The target is a DUF2203 domain-containing protein from Actinomycetota.

Target sequence: MPDRMFTPAEANSALSEVRPAAERLVGVRRRMRELEHTQGALVTAIGGNGGGYAASDLNAAQTELLGLADVAVACVGRLEEIGVVVKDLDTGLLDFPACRPGPDGELAEVELCWQVGEATVSQWHVPGEGFAGRKPIDWDE

Starting nanobody, numbered sequentially along the chain: DVQLQASGGGSVQAGGSLRLSCVASQNVLSISIAGWYRQVPGSQRERVALIFGGITNYAGSVEGRFTISRDNAKNSIYLQMNNLKPEDSAVYYCRAVRGGDYWGQGTQVTVSS

Modelled complex:
């Protein structure tokens, strides 16, 4: 139902809510990747080399991964409620649906683009072009 | 390159059921946030259900009526849709996102009163 379209000013104003959720998502994903590496090592240890107390550590890693997955899904849900689209979980790349005026004043649908670590929403691209198609924002509204 | 193929749409009467399927060309669904979105013409796509590891998440409008599931051996996710209402009519898309954002082509669901 919400067909939110952002101006550049609205997207930058929304960063106060977007940034914490996106940073949490990226942090959760980083911890999940770390635990997935640990889980792989523990499976190898249980299977062959005798790494001590690996079975209880495997169970703890699995339990933590479930909690982190819940947070990641909630972060994605929150971002979508604000009206932004998550494009890359690991880097925190997001798109804000927007309209850009052409030379004759006709509006075209575009995506304002932001990634965790960037100070402001300063880039846009044609839908589907992603990060590689980024251009500096050249309109006020 | 990853391809997602959605199927299982069709026409049903209100109160009926449908089951959507989405199969991936590669093992991507087990490691991604995967799910179903729907779109009515003139609106943006809206989230219906997500699955990630052992966690599921639903839009409030479908909670209690729809169930998402995953079969890793078949590289597939499913959406069981029960007690369908006319407002559930839309094109349903499957999606997987992790280090890339992948979408299926969609399957039409039409619920008549």
């Amino acid at each position: 139902m919400p067909d939110r379209m952002f101006t550049p000013a609205e997207a930058n104003s929304a960063l106060s809510e977007v940034r914490p959720a996106a940073e949490r998502l990226v942090g959760v994903r980083r911890r999940m990747r770390e635990l997935e590496h640990t889980q792989g090592a523990l499976v190898t240890a249980i299977g062959g080399n005798g790494g001590g107390y690996a079975a209880s550590d495997l169970n703890a890693a699995q339990t933590e991964l479930l909690g982190l997955a819940d947070v990641a899904v909630a972060c994605v849900g929150r971002l979508e409620e604000i009206g932004v689209v998550v494009k890359d979980l690991d880097t925190g790349l997001l798109d804000f649906p927007a309209c850009r005026p052409g030379p004759d004043g006709e509006l075209a649908e575009v995506e304002l683009c932001w990634q965790v670590g960037e100070a402001t929403v300063s880039q846009w691209h044609v839908p589907g072009e992603g990060f590689a198609g980024r251009k500096p924002i050249d309109w006020d509204e | 390159d990853v391809q997602l193929q959605a199927s299982g749409g069709g026409s049903v009467q209100a109160g009926g059921s449908l089951r959507l399927s989405c199969v991936a060309s590669q093992n991507v669904l087990s490691i991604s946030i995967a799910g179903w979105y729907r779109q009515v013409p003139g609106s943006q796509r809206e989230r219906v259900a997500l699955i990630f590891g052992g966690i599921t998440n639903y839009a409030g409008s479908v909670e209690g009526r729809f169930t998402i599931s995953r079969d890793n051996a078949k590289n597939s996710i499913y959406l069981q849709m029960n007690n369908l209402k006319p407002e559930d009519s839309a094109v349903y898309y499957c999606r997987a996102v992790r280090g890339g954002d992948y979408w299926g082509q969609g399957t039409q669901v039409t619920v008549s009163s």

All structures and binding changes described here are computed predictions, and none has been checked by experiment.

## Candidate 1

In the nanobody's CDR3, R95 forms a salt bridge with target E80 and hydrogen-bonds to the backbone of target V86, while G99 grazes target D88. What do the mutations R95->L and G99->N do?

Prediction: The pair is very harmful, leaving no reliable binding pose. Leucine can make neither of arginine's polar contacts, a likely cost, though G99->N may contribute.

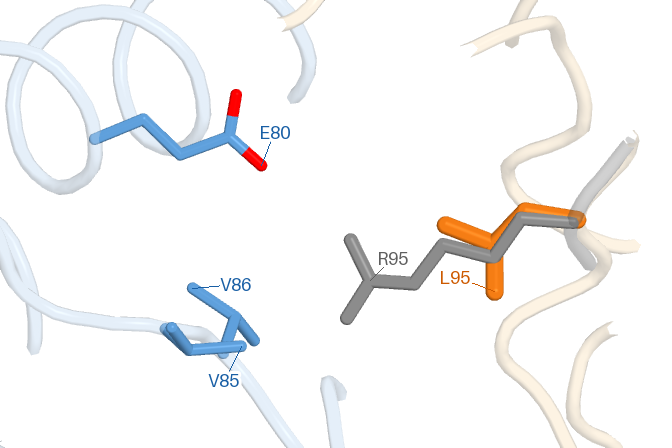
R95->L near target E80 and V86, laid onto the earlier pose, with the old side chain gray, the new one orange and the target blue. Each close-up shows one of several predicted models, with close polar atoms joined by dashes; the discussion ignores those that don't recur across predictions.

## Candidate 2

I33, in CDR1, rests against target V76 and L89. How does I33->Y fare alongside R95->L?

Prediction: This too is very harmful, and the model cannot place the nanobody confidently. The bridge to target E80 is again impossible, and tyrosine may be too bulky for this hydrophobic patch.

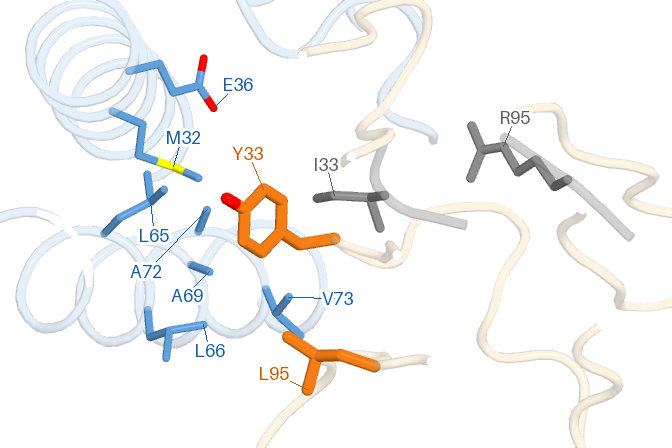
I33->Y and R95->L, with target residues including M32, A69, A72 and V73.

## Candidate 3

R98, in CDR3, bonds backbone to backbone with target L89 and forms a salt bridge with target D90, but lies near the target's positively charged R29. What if R98->F accompanies I33->M?

Prediction: The combination is helpful and becomes the best design so far. M33 keeps target V76 and L89 and adds A72 and V73, while nanobody F52 gains target L89. F98 retains the backbone bond. Fuller packing and relief of charge repulsion probably outweigh the lost salt bridge, though each mutation's share is unknown.

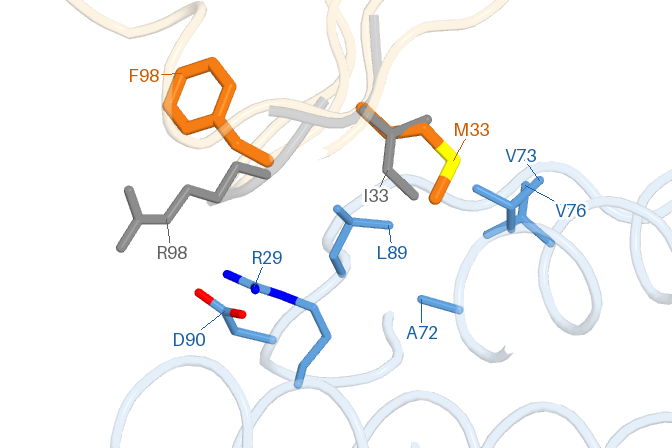
I33->M and R98->F with target R29, A72, V73, V76, L89 and D90.

## Candidate 4

D101, in CDR3, holds target K87 through packing, a backbone hydrogen bond and a salt bridge. What follows from D101->N with R95->L?

Prediction: Great harm is expected, along with a different pose. L95 only brushes target V73, and N101 moves to target V73, V76 and E80. Removing both charges plausibly unseats CDR3 from the target's strand.

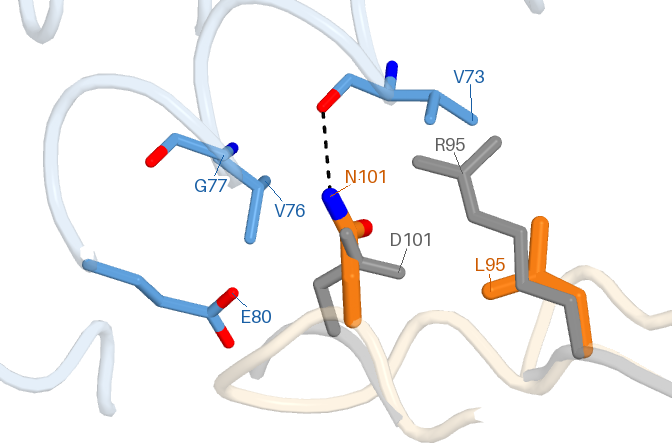
D101->N and R95->L near target V73, V76 and E80, with the old binder laid onto the new pose.

## Candidate 5

F52, in CDR2, nestles among target R29, M32, A69, A72, V73 and L89. F98 bonds to the backbone of target L89. What happens with F52->N and F98->R?

Prediction: The change is very harmful, and no dependable pose emerges. Arginine at 98 allowed a pose in the starting design, so suspicion falls on small, polar asparagine replacing a well-packed ring.

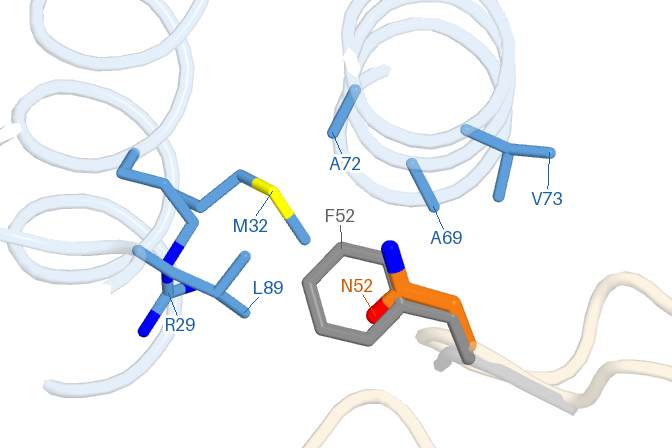
F52->N laid onto the earlier pose, among target R29, M32, A69, A72, V73 and L89.

## Candidate 6

M33 covers target A72, V73, V76 and L89, and D101 grips target K87. How do M33->W and D101->G compare?

Prediction: Together they are highly harmful, with no trustworthy pose. Tryptophan may crowd a space that flexible methionine fits, and glycine has no side chain to offer target K87.

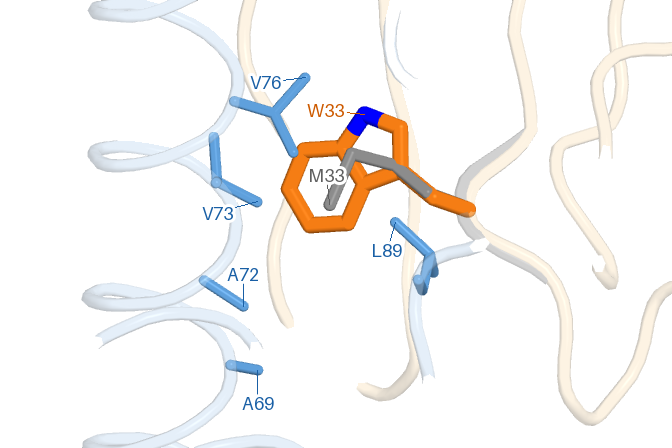
M33->W laid onto the earlier pose, beside target A72, V73, V76 and L89.

## Candidate 7

I31, in CDR1, makes only glancing contact with target R29. What comes of I31->M plus D101->F, at the residue paired with target K87?

Prediction: The result is very harmful, leaving the nanobody's placement uncertain. Since I31 contributes little contact, exchanging aspartate for a large ring is the likelier cause.

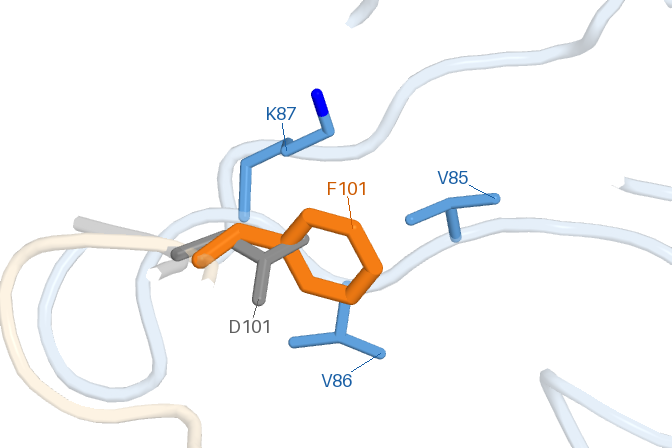
D101->F beside target V85, V86 and K87.

## Candidate 8

F98 and its CDR3 neighbor G100 make backbone hydrogen bonds with target L89 and K87, respectively. What is the effect of F98->H and G100->I?

Prediction: It is strongly harmful, and no convincing complex forms. Glycine permits backbone shapes that branched isoleucine resists, which may matter here, though histidine's part is unresolved.

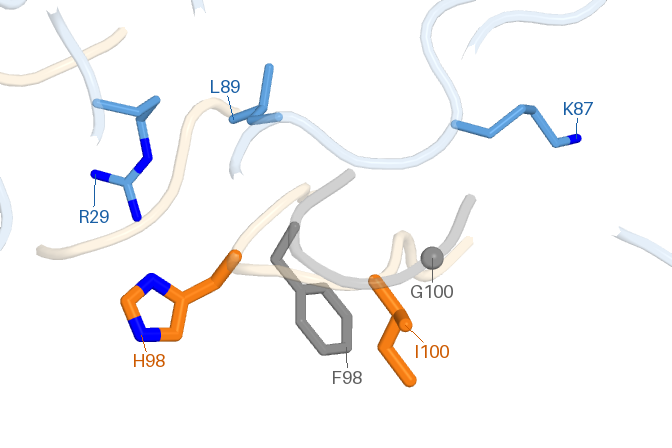
F98->H and G100->I with target R29, K87 and L89.

## Candidate 9

R95 reaches target E80 and V86, and G100 pairs with the backbone of target K87. How do R95->K and G100->T perform?

Prediction: They are very harmful, yielding no reliable pose. Lysine keeps the charge but offers fewer hydrogen bonds than arginine, and threonine may strain the loop.

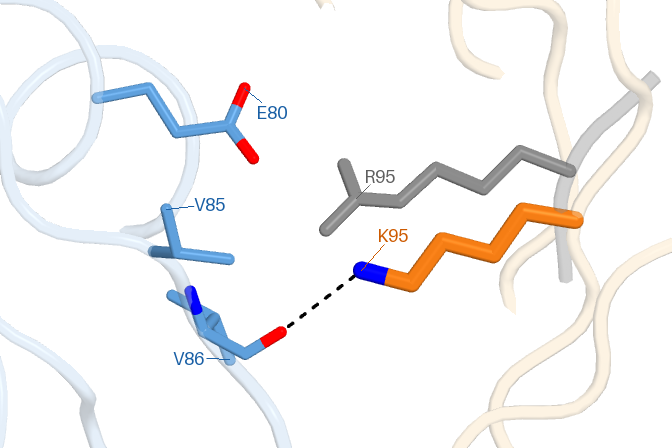
R95->K near target E80, V85 and V86.

## Candidate 10

I55, in CDR2, lies against target L66, A69 and D70, while G99 skims target K87 and D88. What about I55->K with G99->Y?

Prediction: Severe harm is expected, with no settled placement. Lysine might seem suited to target D70, but it replaces a compact hydrophobic contact. The bulk of tyrosine could equally be responsible.

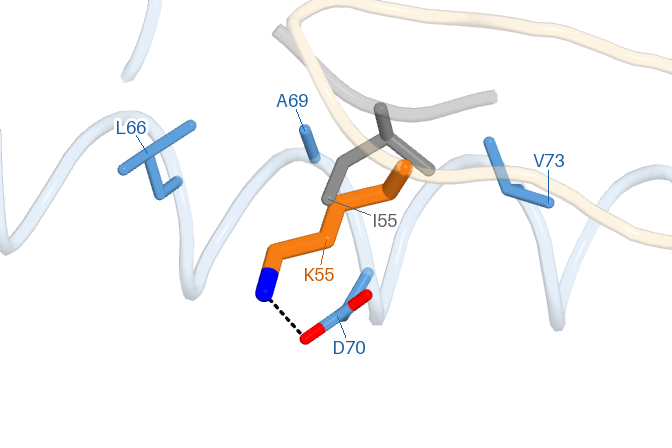
I55->K beside target L66, A69, D70 and V73.

## Candidate 11

G100 and D101 both engage target K87. What happens when G100->D and D101->Y move the negative charge back one position?

Prediction: The swap is very harmful, and the pose becomes unreliable. A nearby charge apparently cannot make up for losing both glycine's flexibility and the compact aspartate at 101.

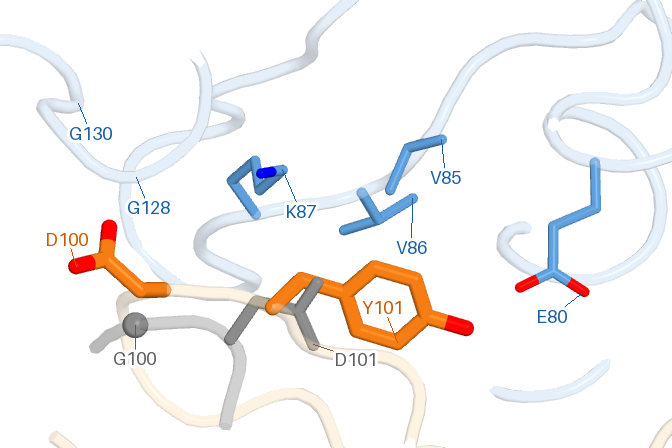
D101->Y and G100->D, with target residues including E80, V85, V86 and K87.

## Candidate 12

R95 bridges to target E80, and G100 bonds to the backbone of target K87. Where do R95->A and G100->F lead?

Prediction: This pairing is very harmful, producing no credible pose. Alanine cannot supply the salt bridge, and phenylalanine may distort the loop beside the target's strand.

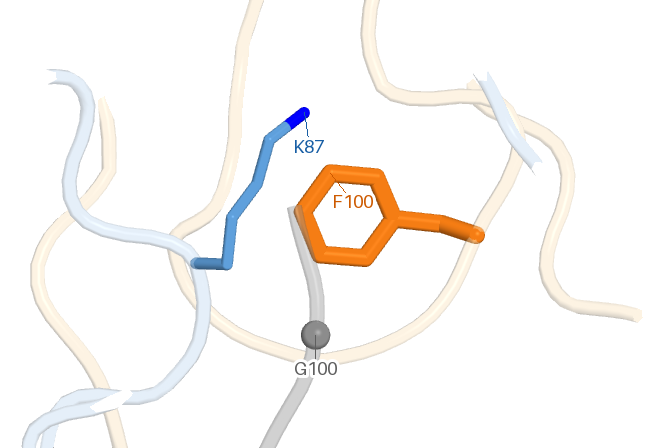
G100->F laid onto the earlier pose, next to target K87.

## Candidate 13

V97, in CDR3, sits against target V86 and L89, while G99 lightly touches target K87 and D88. What do V97->I and G99->D bring?

Prediction: They are helpful, and this is now the best design so far. Both positions keep the same partners, while R95 loses its bond to target V86 and D101 its salt bridge with target K87. Isoleucine may fill the hydrophobic space better, but the contacts do not explain the gain.

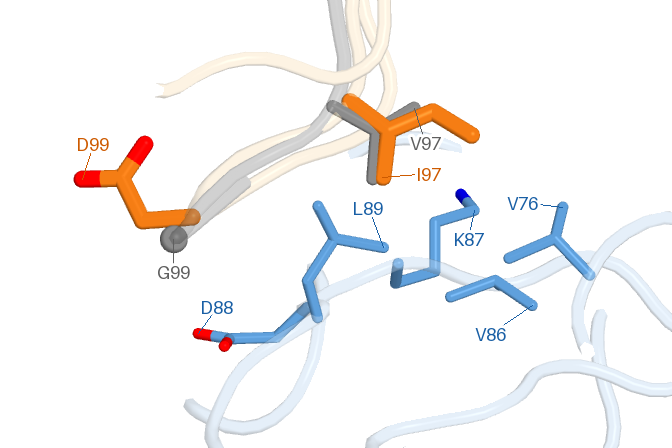
V97->I and G99->D with target V76, V86, K87, D88 and L89.

## Candidate 14

F52 still fills the largely hydrophobic patch around target M32, A69 and V73, and D99 grazes target K87 and D88. How do F52->R and D99->G fare?

Prediction: The outcome is very harmful, with no believable pose. Glycine at 99 worked in earlier designs, so the likelier problem is a positive charge in that patch, close to target R29.

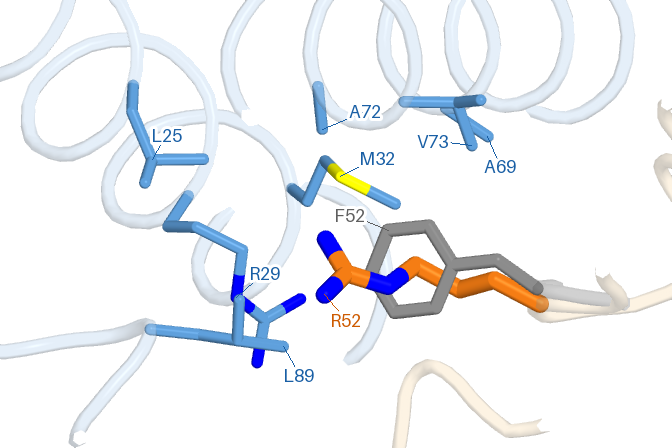
F52->R laid onto the earlier pose, among target R29, M32, A69, V73 and L89.

## Candidate 15

I31 now has no steady contact with the target, and G100 keeps its backbone bond to target K87. What changes with I31->W and G100->Q?

Prediction: The pair is harmful, though less so than the other G100 substitutions. W31 just reaches target R29 and E36. Q100 preserves the backbone bond and D101 gains one with target K87, but I55 loses target V73. These small changes offer no clear explanation.

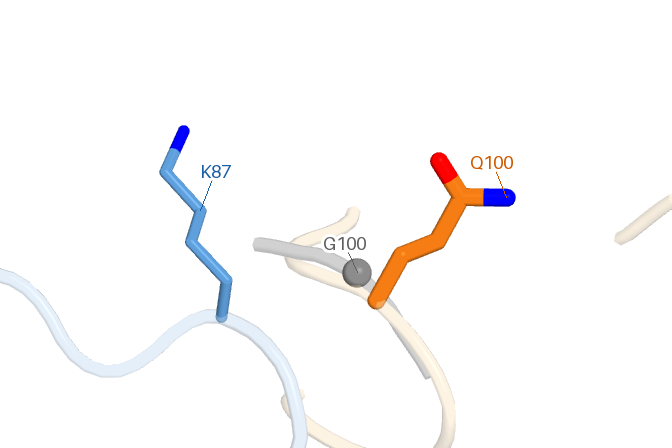
G100->Q next to target K87.

## Candidate 16

F52 spans the patch from target M32 to L89, and D101 now rests on target V85 and K87. What results from F52->Y and D101->S?

Prediction: The mutations are very harmful and shift the pose. Y52 hydrogen-bonds to target E36, keeping only M32 and A69 of its former partners, and S101 bonds to target E80. Nanobody M33 trades target V76 and L89 for M32 and A69, Y37 loses target E80, and R47 gains a salt bridge with target D70. The new hydroxyls may draw the nanobody away from its better packing.

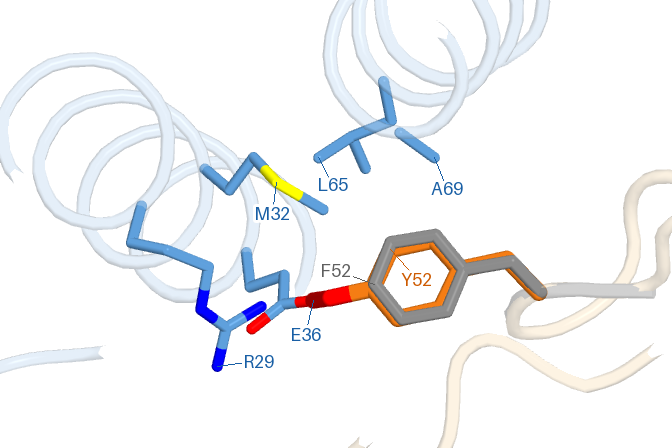
F52->Y near target M32, E36 and A69, with the old binder laid onto the new pose.

## Candidate 17

R95 retains its salt bridge to target E80, and D101 lies against target V85 and K87. How do R95->K and D101->S work together?

Prediction: They are very harmful, even though K95 keeps the bridge. S101 again turns to target E80, F98 loses its backbone bond to target L89, and nanobody L50 replaces I55 against target V73. Charge at 95 seems insufficient to hold CDR3 in place when 101 also changes.

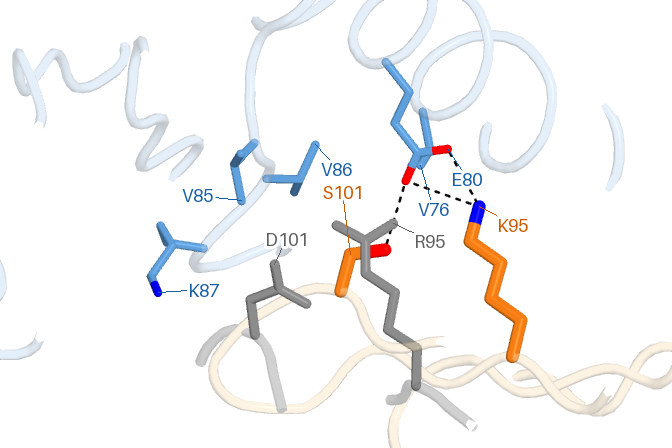
D101->S and R95->K with target E80, V85, V86 and K87.

## What this target wants

The best design overall is candidate 13, carrying I33->M, V97->I, R98->F and G99->D. It is predicted to bind much better than the starting nanobody, with moderate confidence in the interface.

Final sequence: DVQLQASGGGSVQAGGSLRLSCVASQNVLSISMAGWYRQVPGSQRERVALIFGGITNYAGSVEGRFTISRDNAKNSIYLQMNNLKPEDSAVYYCRAIFDGDYWGQGTQVTVSS

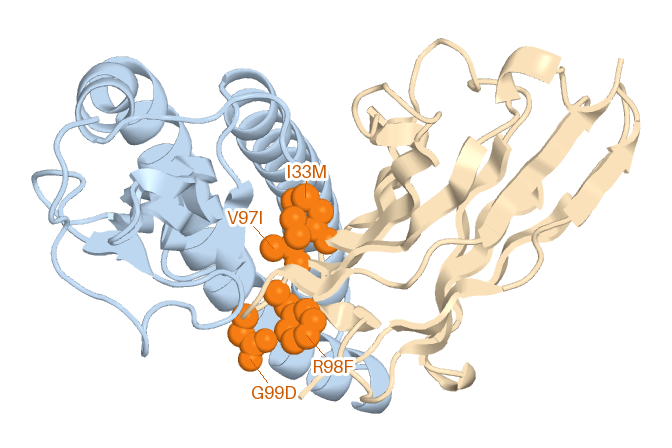
The whole final complex, with the target pale blue, the nanobody pale orange and side chains that differ from the start as orange spheres.

The predictions favor hydrophobic side chains on the target's helical face and around its L89: flexible methionine at nanobody position 33, phenylalanine at 52, and isoleucine at 55 and 97. Target E80 is best served by R95, supported by framework residues Y37 and R47. Along target K87 to L89, the favored CDR3 makes backbone hydrogen bonds through F98 and G100, with D101 packed alongside and aspartate accepted at 99.

The predictions disfavor large rings at 33, polar or charged groups at 52, and replacing R95, G100 or D101. Because mutations always come in pairs, these are patterns across candidates and do not isolate any single change. Salt bridges alone are a poor guide, since both helpful steps give one up while preserving or extending the hydrophobic packing.